# Shaping an antibody Fv against a PWI domain

The binder covers a mostly helical surface on the PWI domain of Schizosaccharomyces pombe protein C825.05c. A hydrophobic patch lies between glutamates on one side and a basic edge, near the domain's N-terminus, on the other. All structures and outcomes here are model predictions, not experimental results.

Target: STKFPASYDTKVDMKKVNIEVLKPWIATRLNELIGFEDEVVINFVYGMLEEAVEASKTSDSQNESTLDPRKVQLNLTGFLESNATAFTEELWSLIISASQNQYGIPEKFILE

Starting Fv: VH: QITLKESGPTLVKPTQTLTLTCTVSGFSLTSYYVHWIRQPPGKALEWLGVIFRNGGALYNAAFMSRLTITKDNSKNQVVLTMNNMDPVDTATYYCARGLGYLSAFEYWGQGTLVTVSS VL: DIQMTQSPSSLSASVGDRVTITCKASQDILDILAWYQQKPGKAPKLLIYDASKLQTGVPDRFSGSGYGTDFTFTISSLQPEDIATYFCQQYTISSVTFGQGTKLEIK

Predicted complex (target, then binder):
Amino acid sequence: STKFPASYDTKVDMKKVNIEVLKPWIATRLNELIGFEDEVVINFVYGMLEEAVEASKTSDSQNESTLDPRKVQLNLTGFLESNATAFTEELWSLIISASQNQYGIPEKFILE
Amino acid sequence: QITLKESGPTLVKPTQTLTLTCTVSGFSLTSYYVHWIRQPPGKALEWLGVIFRNGGALYNAAFMSRLTITKDNSKNQVVLTMNNMDPVDTATYYCARGLGYLSAFEYWGQGTLVTVSS
Amino acid sequence: DIQMTQSPSSLSASVGDRVTITCKASQDILDILAWYQQKPGKAPKLLIYDASKLQTGVPDRFSGSGYGTDFTFTISSLQPEDIATYFCQQYTISSVTFGQGTKLEIK
């Protein structure tokens, strides 16, 4: 019943993603959306990414992502309300981009 | 082996402050979240709150005005403090650890019954 | 808050029967749902997480299904040791709520 961005259908091998380069962006973007630094929300997002990467290292299947952007968005709605969709969609786009190159870094971050 | 154990008083008078300690073993509080949940006799479980790896806490809105969760990573202890206890707060209190970041609780303490009575 | 409505509140069945319990969420929770077994005087035991994933060490006669708002828990062939109260739970980190439970008895 909930409509999600089409990009959420893209499967990502999370072990190909360097989440350490994403962390500063996550902190900055959450601070912008919330209006202040909320270490609880920031570390919750870090935890979801860290677990998804660790789970991906033991997965035998390339058909399933270990991170589900729909669940990320739903978990964040209590913190971000209407901003949860914008944040999650942006984060997922960066994750997809990062998974598609040998560095594990979003293309946007390399060009800058 | 992962264990959690609740300790503290079993009888509290109305208006008093309850302090319970959850002692954990087999995992680090710097790596996992710990939750507090209670169950009034014969009733459904009620989630009270969680303490995150970094020491921040999130509380059920129904309790947040009188609830504090803290921890000491070096002592493997998570502490629940609940002010202004009332007979309706009589319950078995549990601490629990989820499946990673998920709040599906794989490990539970044995629970401690706290009775609030004059 | 996300309300979890569980049905039935109690159930009596014979050994070997197929038992079905349902939970309905007041809003879409995807598959973010767990099922627990609780025996008197004991802490709950996690049986199923993410709606359908069997927890380690749980017999395969237990199963779960559902997505969105409507969820089903099934015991394929009831055993005497399955006498307990069963609870569903939704678990977003900002909101954790439990169903009121279903008490299961053996005829």

Numbering is sequential along each chain. Each candidate is made from, and compared with, the baseline: the best design so far.

## The hydrophobic patch and its borders

The first candidate is heavy-chain Leu58→Asn + light-chain Ile32→Leu + light-chain Gln55→Leu. Leu58 rests against target Phe79, Ile32 lies on target Lys71 and Leu74, and Gln55 has no lasting contact. The predicted call is reduced binding. Leu32 keeps the same partners, but Asn58 hardly reaches Phe79, which light-chain Ile93 also leaves. Poorer cover of that ring may be the cost.

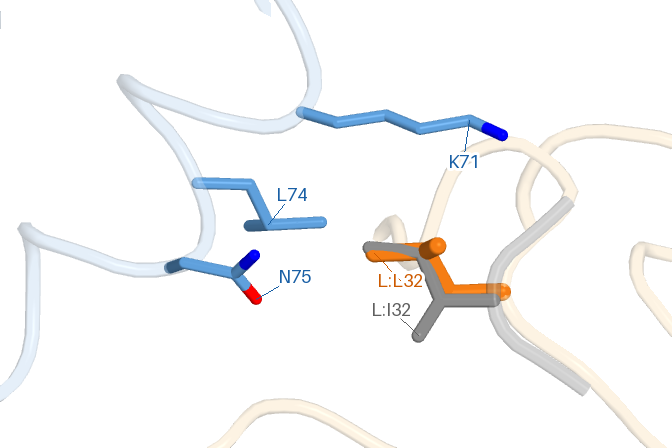
Light-chain Ile32→Leu beside target Lys71, Leu74 and Asn75, with the old side chain gray, the new one orange and target residues blue. In every panel, a dashed line is a polar contact in that particular model; some don't hold up in repeat predictions, and the text doesn't count them.

Light-chain Asp28→Gln alters a CDR-L1 residue hydrogen-bonded to the side chain and backbone of target Thr2. It is predicted to leave a poorer binder. Gln28 loses both bonds and only grazes target Ser1 and Leu74, though that loss need not be the cause.

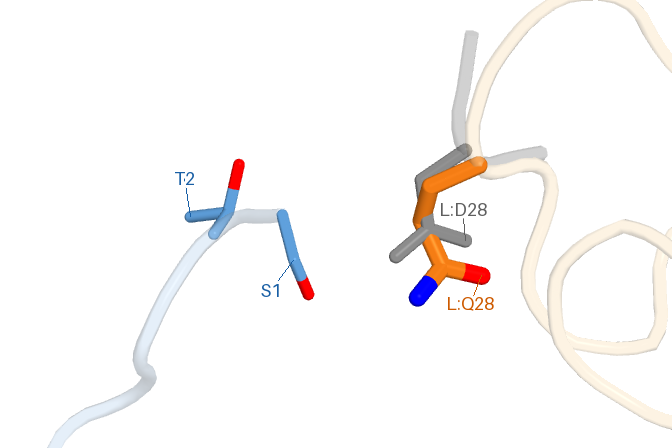
Light-chain Asp28→Gln beside target Ser1 and Thr2.

In heavy-chain Phe52→Leu + Gly56→Trp + Tyr101→Met, Phe52 starts against target Val40, which Gly56 skims, while Tyr101 covers target Phe44, Met48 and Glu51. The modelled candidate engages about as tightly as the baseline, which stays. Trp56 takes up Val40 as Leu52 withdraws, and Met101 still covers Phe44 and Met48, so gains and losses may cancel.

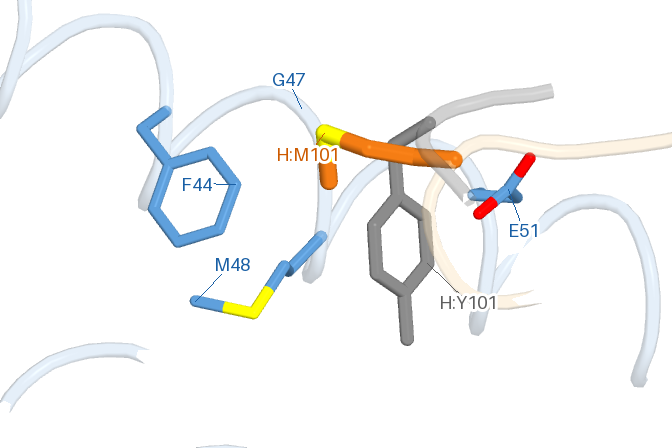
Heavy-chain Tyr101→Met among target Phe44, Gly47, Met48 and Glu51.

Heavy-chain Arg53→Gln + heavy-chain Leu58→Met + light-chain Ile32→Tyr involves Arg53's salt bridge to target Glu50, Leu58's contact with target Phe79 and Ile32's with target Lys71 and Leu74. Predicted engagement is greatly reduced. No reliable pose emerges, so the cause is uncertain, although neutral glutamine cannot form a salt bridge.

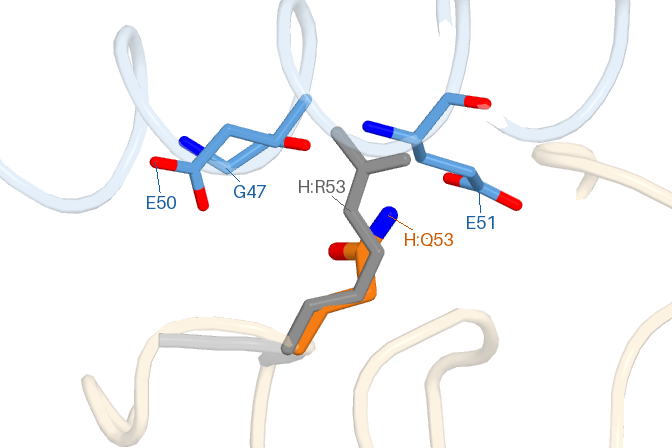
Heavy-chain Arg53→Gln near target Gly47, Glu50 and Glu51, with the old binder overlaid on the new pose.

Next comes heavy-chain Ala57→Trp + light-chain Asp50→Phe + light-chain Ile93→Phe. Ala57 skims target Val40, Asp50 pairs with target Lys71, and Ile93 lies against target Phe44 and Phe79. This variant is expected to bind far more weakly. Its placement is too uncertain to read contacts from, but three added aromatic side chains may be hard to accommodate.

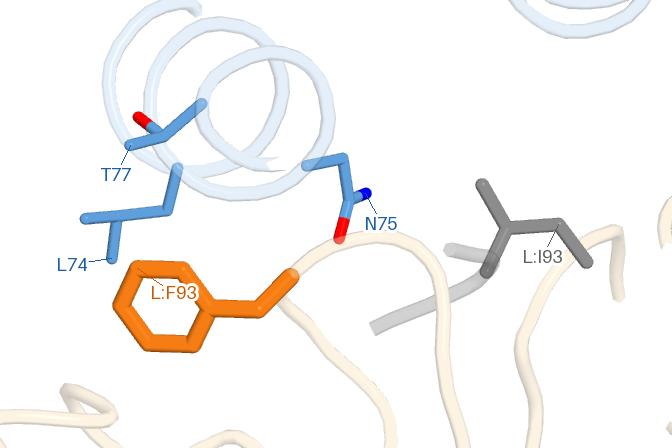
Light-chain Ile93→Phe near target Leu74, Asn75 and Thr77, with the old binder overlaid on the new pose.

Light-chain Leu30→Gln + Ile93→Phe + Ser94→Met spans two loops. Leu30 nestles among target Phe4, Arg70, Lys71 and Leu74, Ile93 meets target Phe44 and Phe79, and Ser94 makes only glancing contacts. The prediction is weaker binding. The pose shifts: Met94 occupies the hydrophobic patch, Phe93 moves to target Leu74 and Thr77, and Gln30 loses Phe4 and Lys71. The new packing apparently fails to repay the rearrangement.

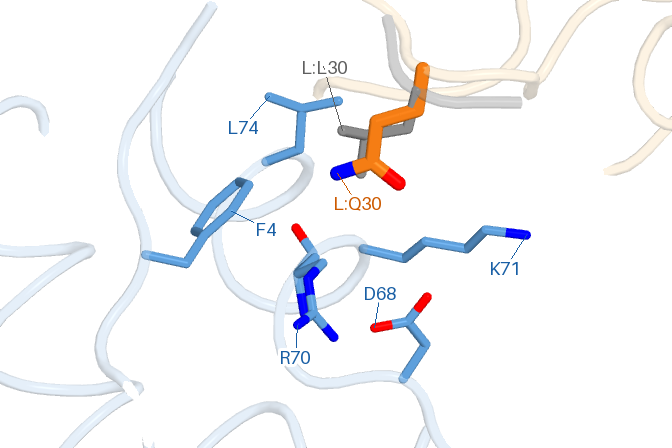
Light-chain Leu30→Gln among target Phe4, Asp68, Arg70, Lys71 and Leu74.

## The helix beneath the heavy-chain loops

In heavy-chain Asn54→Tyr + heavy-chain Tyr101→Lys + light-chain Asp28→Asn, Asn54 starts against target Asn43, Tyr101 over target Phe44, Met48 and Glu51, and Asp28 bonded to target Thr2. A poorer binder is predicted. Tyr54 keeps Asn43, but Lys101 retains only Glu51 and Asn28 releases Thr2. Uncovering the hydrophobic pair plausibly contributes.

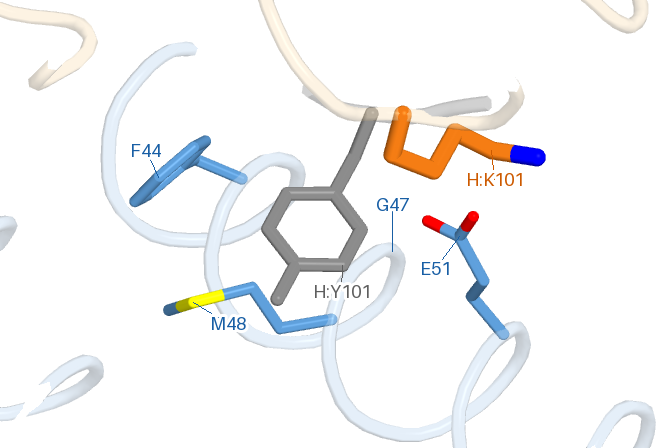
Heavy-chain Tyr101→Lys among target Phe44, Gly47, Met48 and Glu51.

Heavy-chain Gly56→Ile adds a side chain where CDR-H2 just brushes target Val40. The modelled binder engages less tightly than the baseline. Ile56 gains packing against target Glu39 and Val40, so the contacts do not explain the decline.

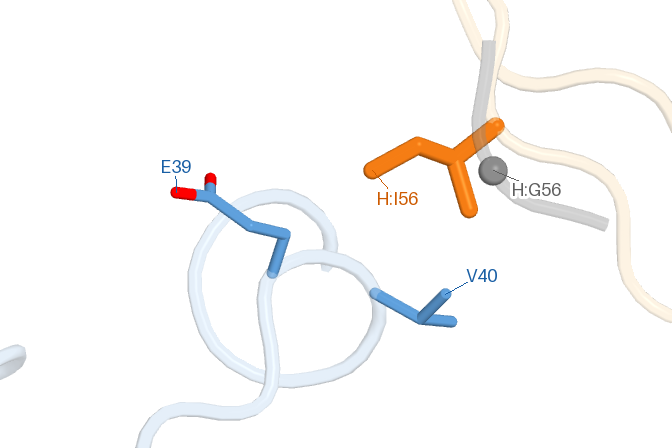
Heavy-chain Gly56→Ile beside target Glu39 and Val40.

Heavy-chain Ser31→Lys + Tyr33→Phe + Leu58→Tyr changes a serine with no stable partner, a tyrosine grazing target Phe44 and Gly47, and the leucine on target Phe79. Computed engagement is reduced. Lys31 finds no partner, Phe33 stays marginal and Tyr58 keeps Phe79, leaving no clear cause.

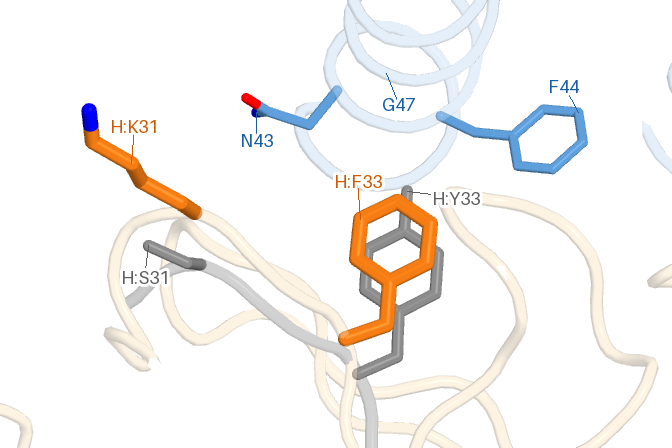
Heavy-chain Tyr33→Phe + Ser31→Lys with target Asn43, Phe44 and Gly47.

Heavy-chain Tyr101→Arg puts a charge in place of the CDR-H3 ring covering target Phe44, Met48 and Glu51. Predicted binding is probably weaker. Arg101 keeps these partners and forms a salt bridge with Glu51, but loses the backbone hydrogen bond to it. The ion pair may not repay the cost of holding a charge against nonpolar surface.

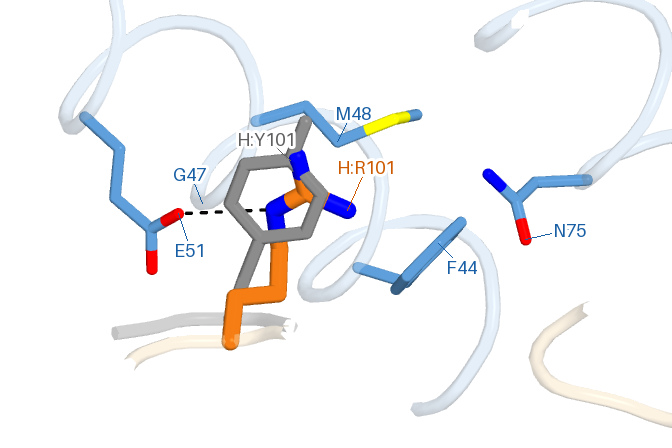
Heavy-chain Tyr101→Arg among target Phe44, Gly47, Met48, Glu51 and Asn75.

## The basic edge and the opposite rim

Light-chain Ile32→Val shortens the side chain lying on target Lys71 and Leu74. The predicted call is essentially unchanged binding, and the baseline keeps isoleucine. Val32 reaches both residues, suggesting that the extra carbon adds little.

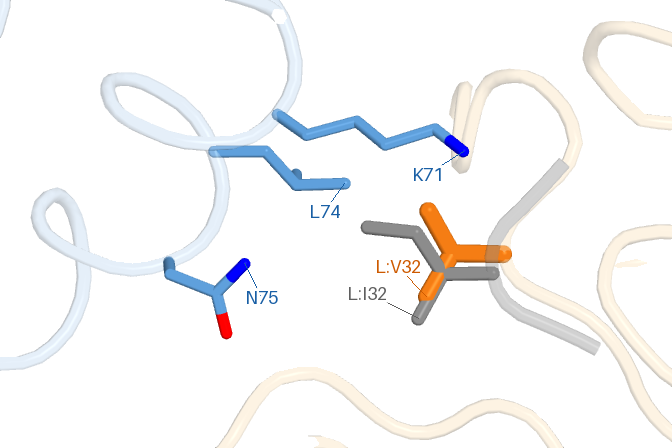
Light-chain Ile32→Val beside target Lys71, Leu74 and Asn75.

Light-chain Asp28→Ser revisits the hydrogen bonds to target Thr2. It is predicted to leave an equivalent binder, so aspartate stays. Ser28 loses both bonds, just as glutamine does. They therefore seem dispensable, and glutamine's penalty may instead reflect its greater length.

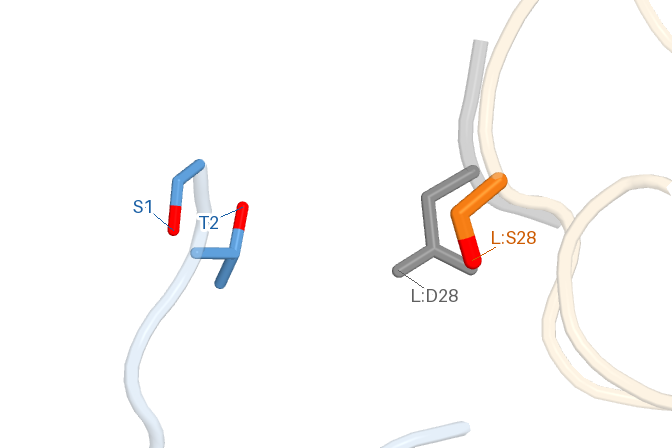
Light-chain Asp28→Ser beside target Ser1 and Thr2.

Heavy-chain Gly56→Trp + heavy-chain Ala57→Val + light-chain Ser94→His enlarges two residues that skim target Val40 and one that skims target Asn75, Gly78 and Phe79. The modelled binder holds less tightly. Trp56 hydrogen-bonds to target Glu39 and covers Val40, His94 meets Gly78, and Val57 has no stable contact. These contacts offer no clear explanation.

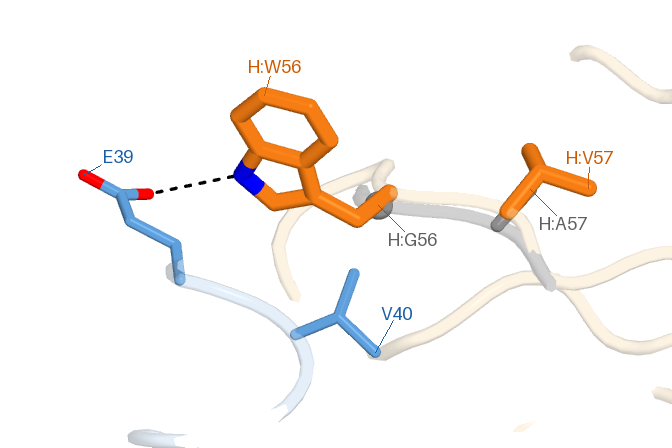
Heavy-chain Gly56→Trp + Ala57→Val beside target Glu39 and Val40.

Light-chain Ile32→Glu brings an acid to the position resting on target Lys71 and Leu74. Predicted engagement improves, and this candidate becomes the baseline. Glu32 gives up Leu74, stays against Lys71 and hydrogen-bonds to target Asn75. That bond, unavailable to isoleucine, leucine or valine side chains, is the likely benefit. The nearby positive charge may also help, although Glu32 forms no salt bridge.

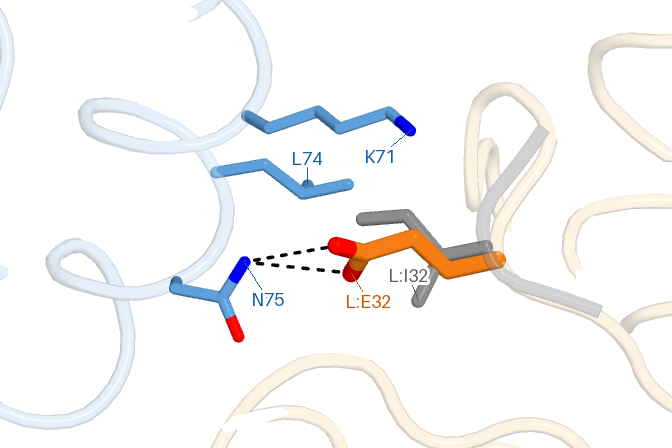
Light-chain Ile32→Glu beside target Lys71, Leu74 and Asn75.

## Around target Phe44, Asn75 and Val40

The next candidate is heavy-chain Phe52→Trp + heavy-chain Asn54→Leu + light-chain Ile93→Leu. Phe52 now touches target Val40 and Phe44, Asn54 meets target Asn43, and Ile93 lies on target Asn75 and Gly78. Much weaker binding is expected. Trp52 adds Asn43, Leu54 moves to target Tyr46 and Glu50, and Leu93 to target Leu74 and Thr77. Light-chain Glu32 loses its Asn75 bond and heavy-chain Tyr101 leaves Phe44, suggesting disruption across the centre.

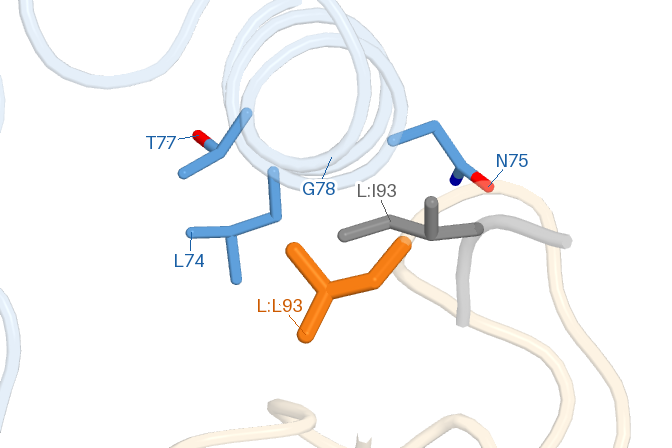
Light-chain Ile93→Leu among target Leu74, Asn75, Thr77 and Gly78.

Heavy-chain Leu58→Arg + heavy-chain Tyr101→Lys + light-chain Glu32→Gln changes the residues covering target Phe79, Phe44 and Met48, along with the acid bonded to target Asn75. The prediction is sharply reduced binding. Gln32 keeps that bond, but the pose shifts, Lys101 nearly disengages, and heavy-chain Arg53 trades target Glu50 for Glu39. Two new positive charges probably suit the hydrophobic patch poorly.

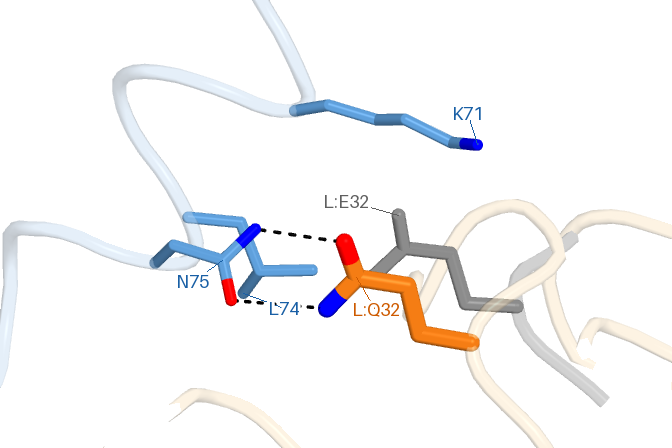
Light-chain Glu32→Gln beside target Lys71, Leu74 and Asn75.

In heavy-chain Leu58→His + Tyr101→Ile + Leu102→Val, Leu58 starts on target Phe79 and Tyr101 on target Phe44, Met48 and Glu51, while Leu102 lacks a stable partner. A better binder is predicted, and all three replacements join the baseline. His58 keeps Phe79, Ile101 covers target Phe44, Gly47 and Glu51, and Val102 reaches target Phe44 and Asn75. A closer CDR-H3 fit may outweigh the loss of light-chain Asp50's salt bridge to target Lys71, though no single replacement can be credited.

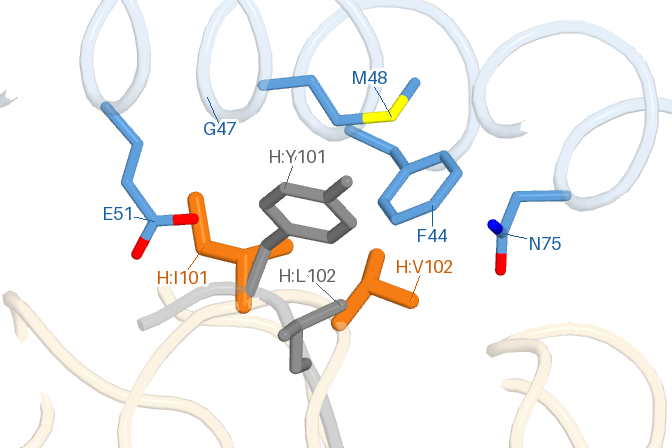
Heavy-chain Tyr101→Ile + Leu102→Val among target Phe44, Gly47, Met48, Glu51 and Asn75.

Heavy-chain Gly56→Val + Leu99→Val + Ala104→Pro alters the glycine brushing target Val40 and two CDR-H3 residues without lasting target contacts. The modelled binder engages slightly more tightly and becomes the baseline. Val56 settles against target Glu39 and Val40, while Val99 and Pro104 remain without partners. Isoleucine at 56 makes the same contacts yet fares worse in an earlier baseline, so valine's smaller size, the changed surroundings or the shape of CDR-H3 could each matter.

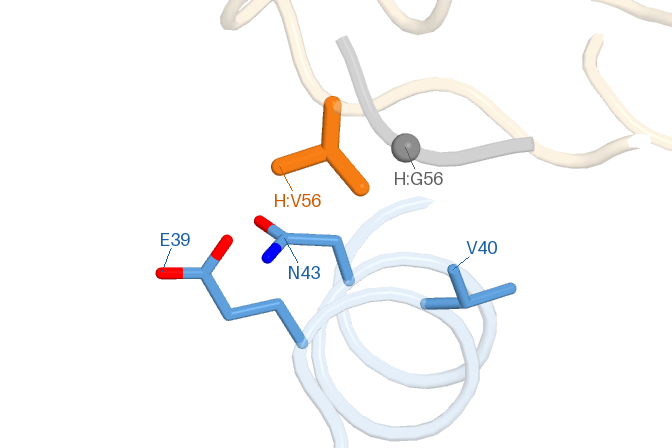
Heavy-chain Gly56→Val beside target Glu39, Val40 and Asn43.

## The whole interface

The best design carries light-chain Ile32→Glu with heavy-chain Gly56→Val + Leu58→His + Leu99→Val + Tyr101→Ile + Leu102→Val + Ala104→Pro. It is predicted to bind far better than the starting Fv, through a confidently modelled interface.

Final Fv: VH: QITLKESGPTLVKPTQTLTLTCTVSGFSLTSYYVHWIRQPPGKALEWLGVIFRNGVAHYNAAFMSRLTITKDNSKNQVVLTMNNMDPVDTATYYCARGVGIVSPFEYWGQGTLVTVSS VL: DIQMTQSPSSLSASVGDRVTITCKASQDILDELAWYQQKPGKAPKLLIYDASKLQTGVPDRFSGSGYGTDFTFTISSLQPEDIATYFCQQYTISSVTFGQGTKLEIK

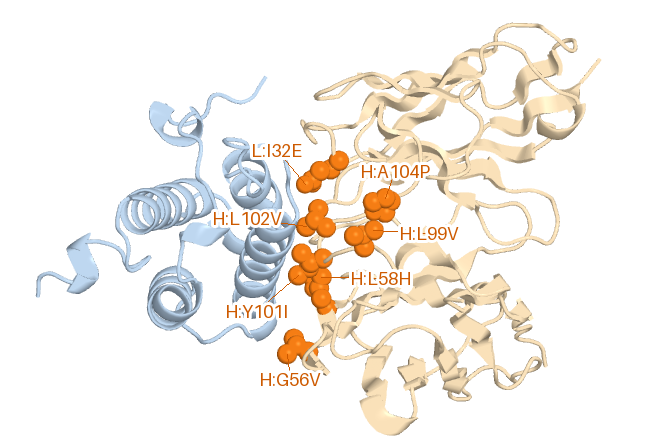
The final complex, with the target pale blue, the binder pale orange and side chains that differ from the start as orange spheres.

The predictions favor nonpolar cover for target Phe44, Met48 and Phe79. Heavy-chain Phe52, Ile101 and Val102 and light-chain Ile93 supply it, helped by the ring of heavy-chain His58, while light-chain Leu30 fills the site beside target Phe4 and Leu74. Around this centre they favor matched polar partners: light-chain Glu32 for target Asn75, the only gain traced to a single replacement, along with light-chain Asp31 for target Lys71, heavy-chain Arg53 for target Glu50 and heavy-chain Asn54 for target Asn43. Light-chain position 28 accepts aspartate or serine more readily than glutamine.

The predictions disfavor positive charge at heavy-chain 101 and show no gain from side chains larger than valine at heavy-chain 56. Candidates replacing light-chain Ile93 with leucine or phenylalanine also fare worse, though always alongside other changes. Added contacts alone are a poor guide on this target, and the predictions favor replacements that preserve the pose and keep the hydrophobic patch covered.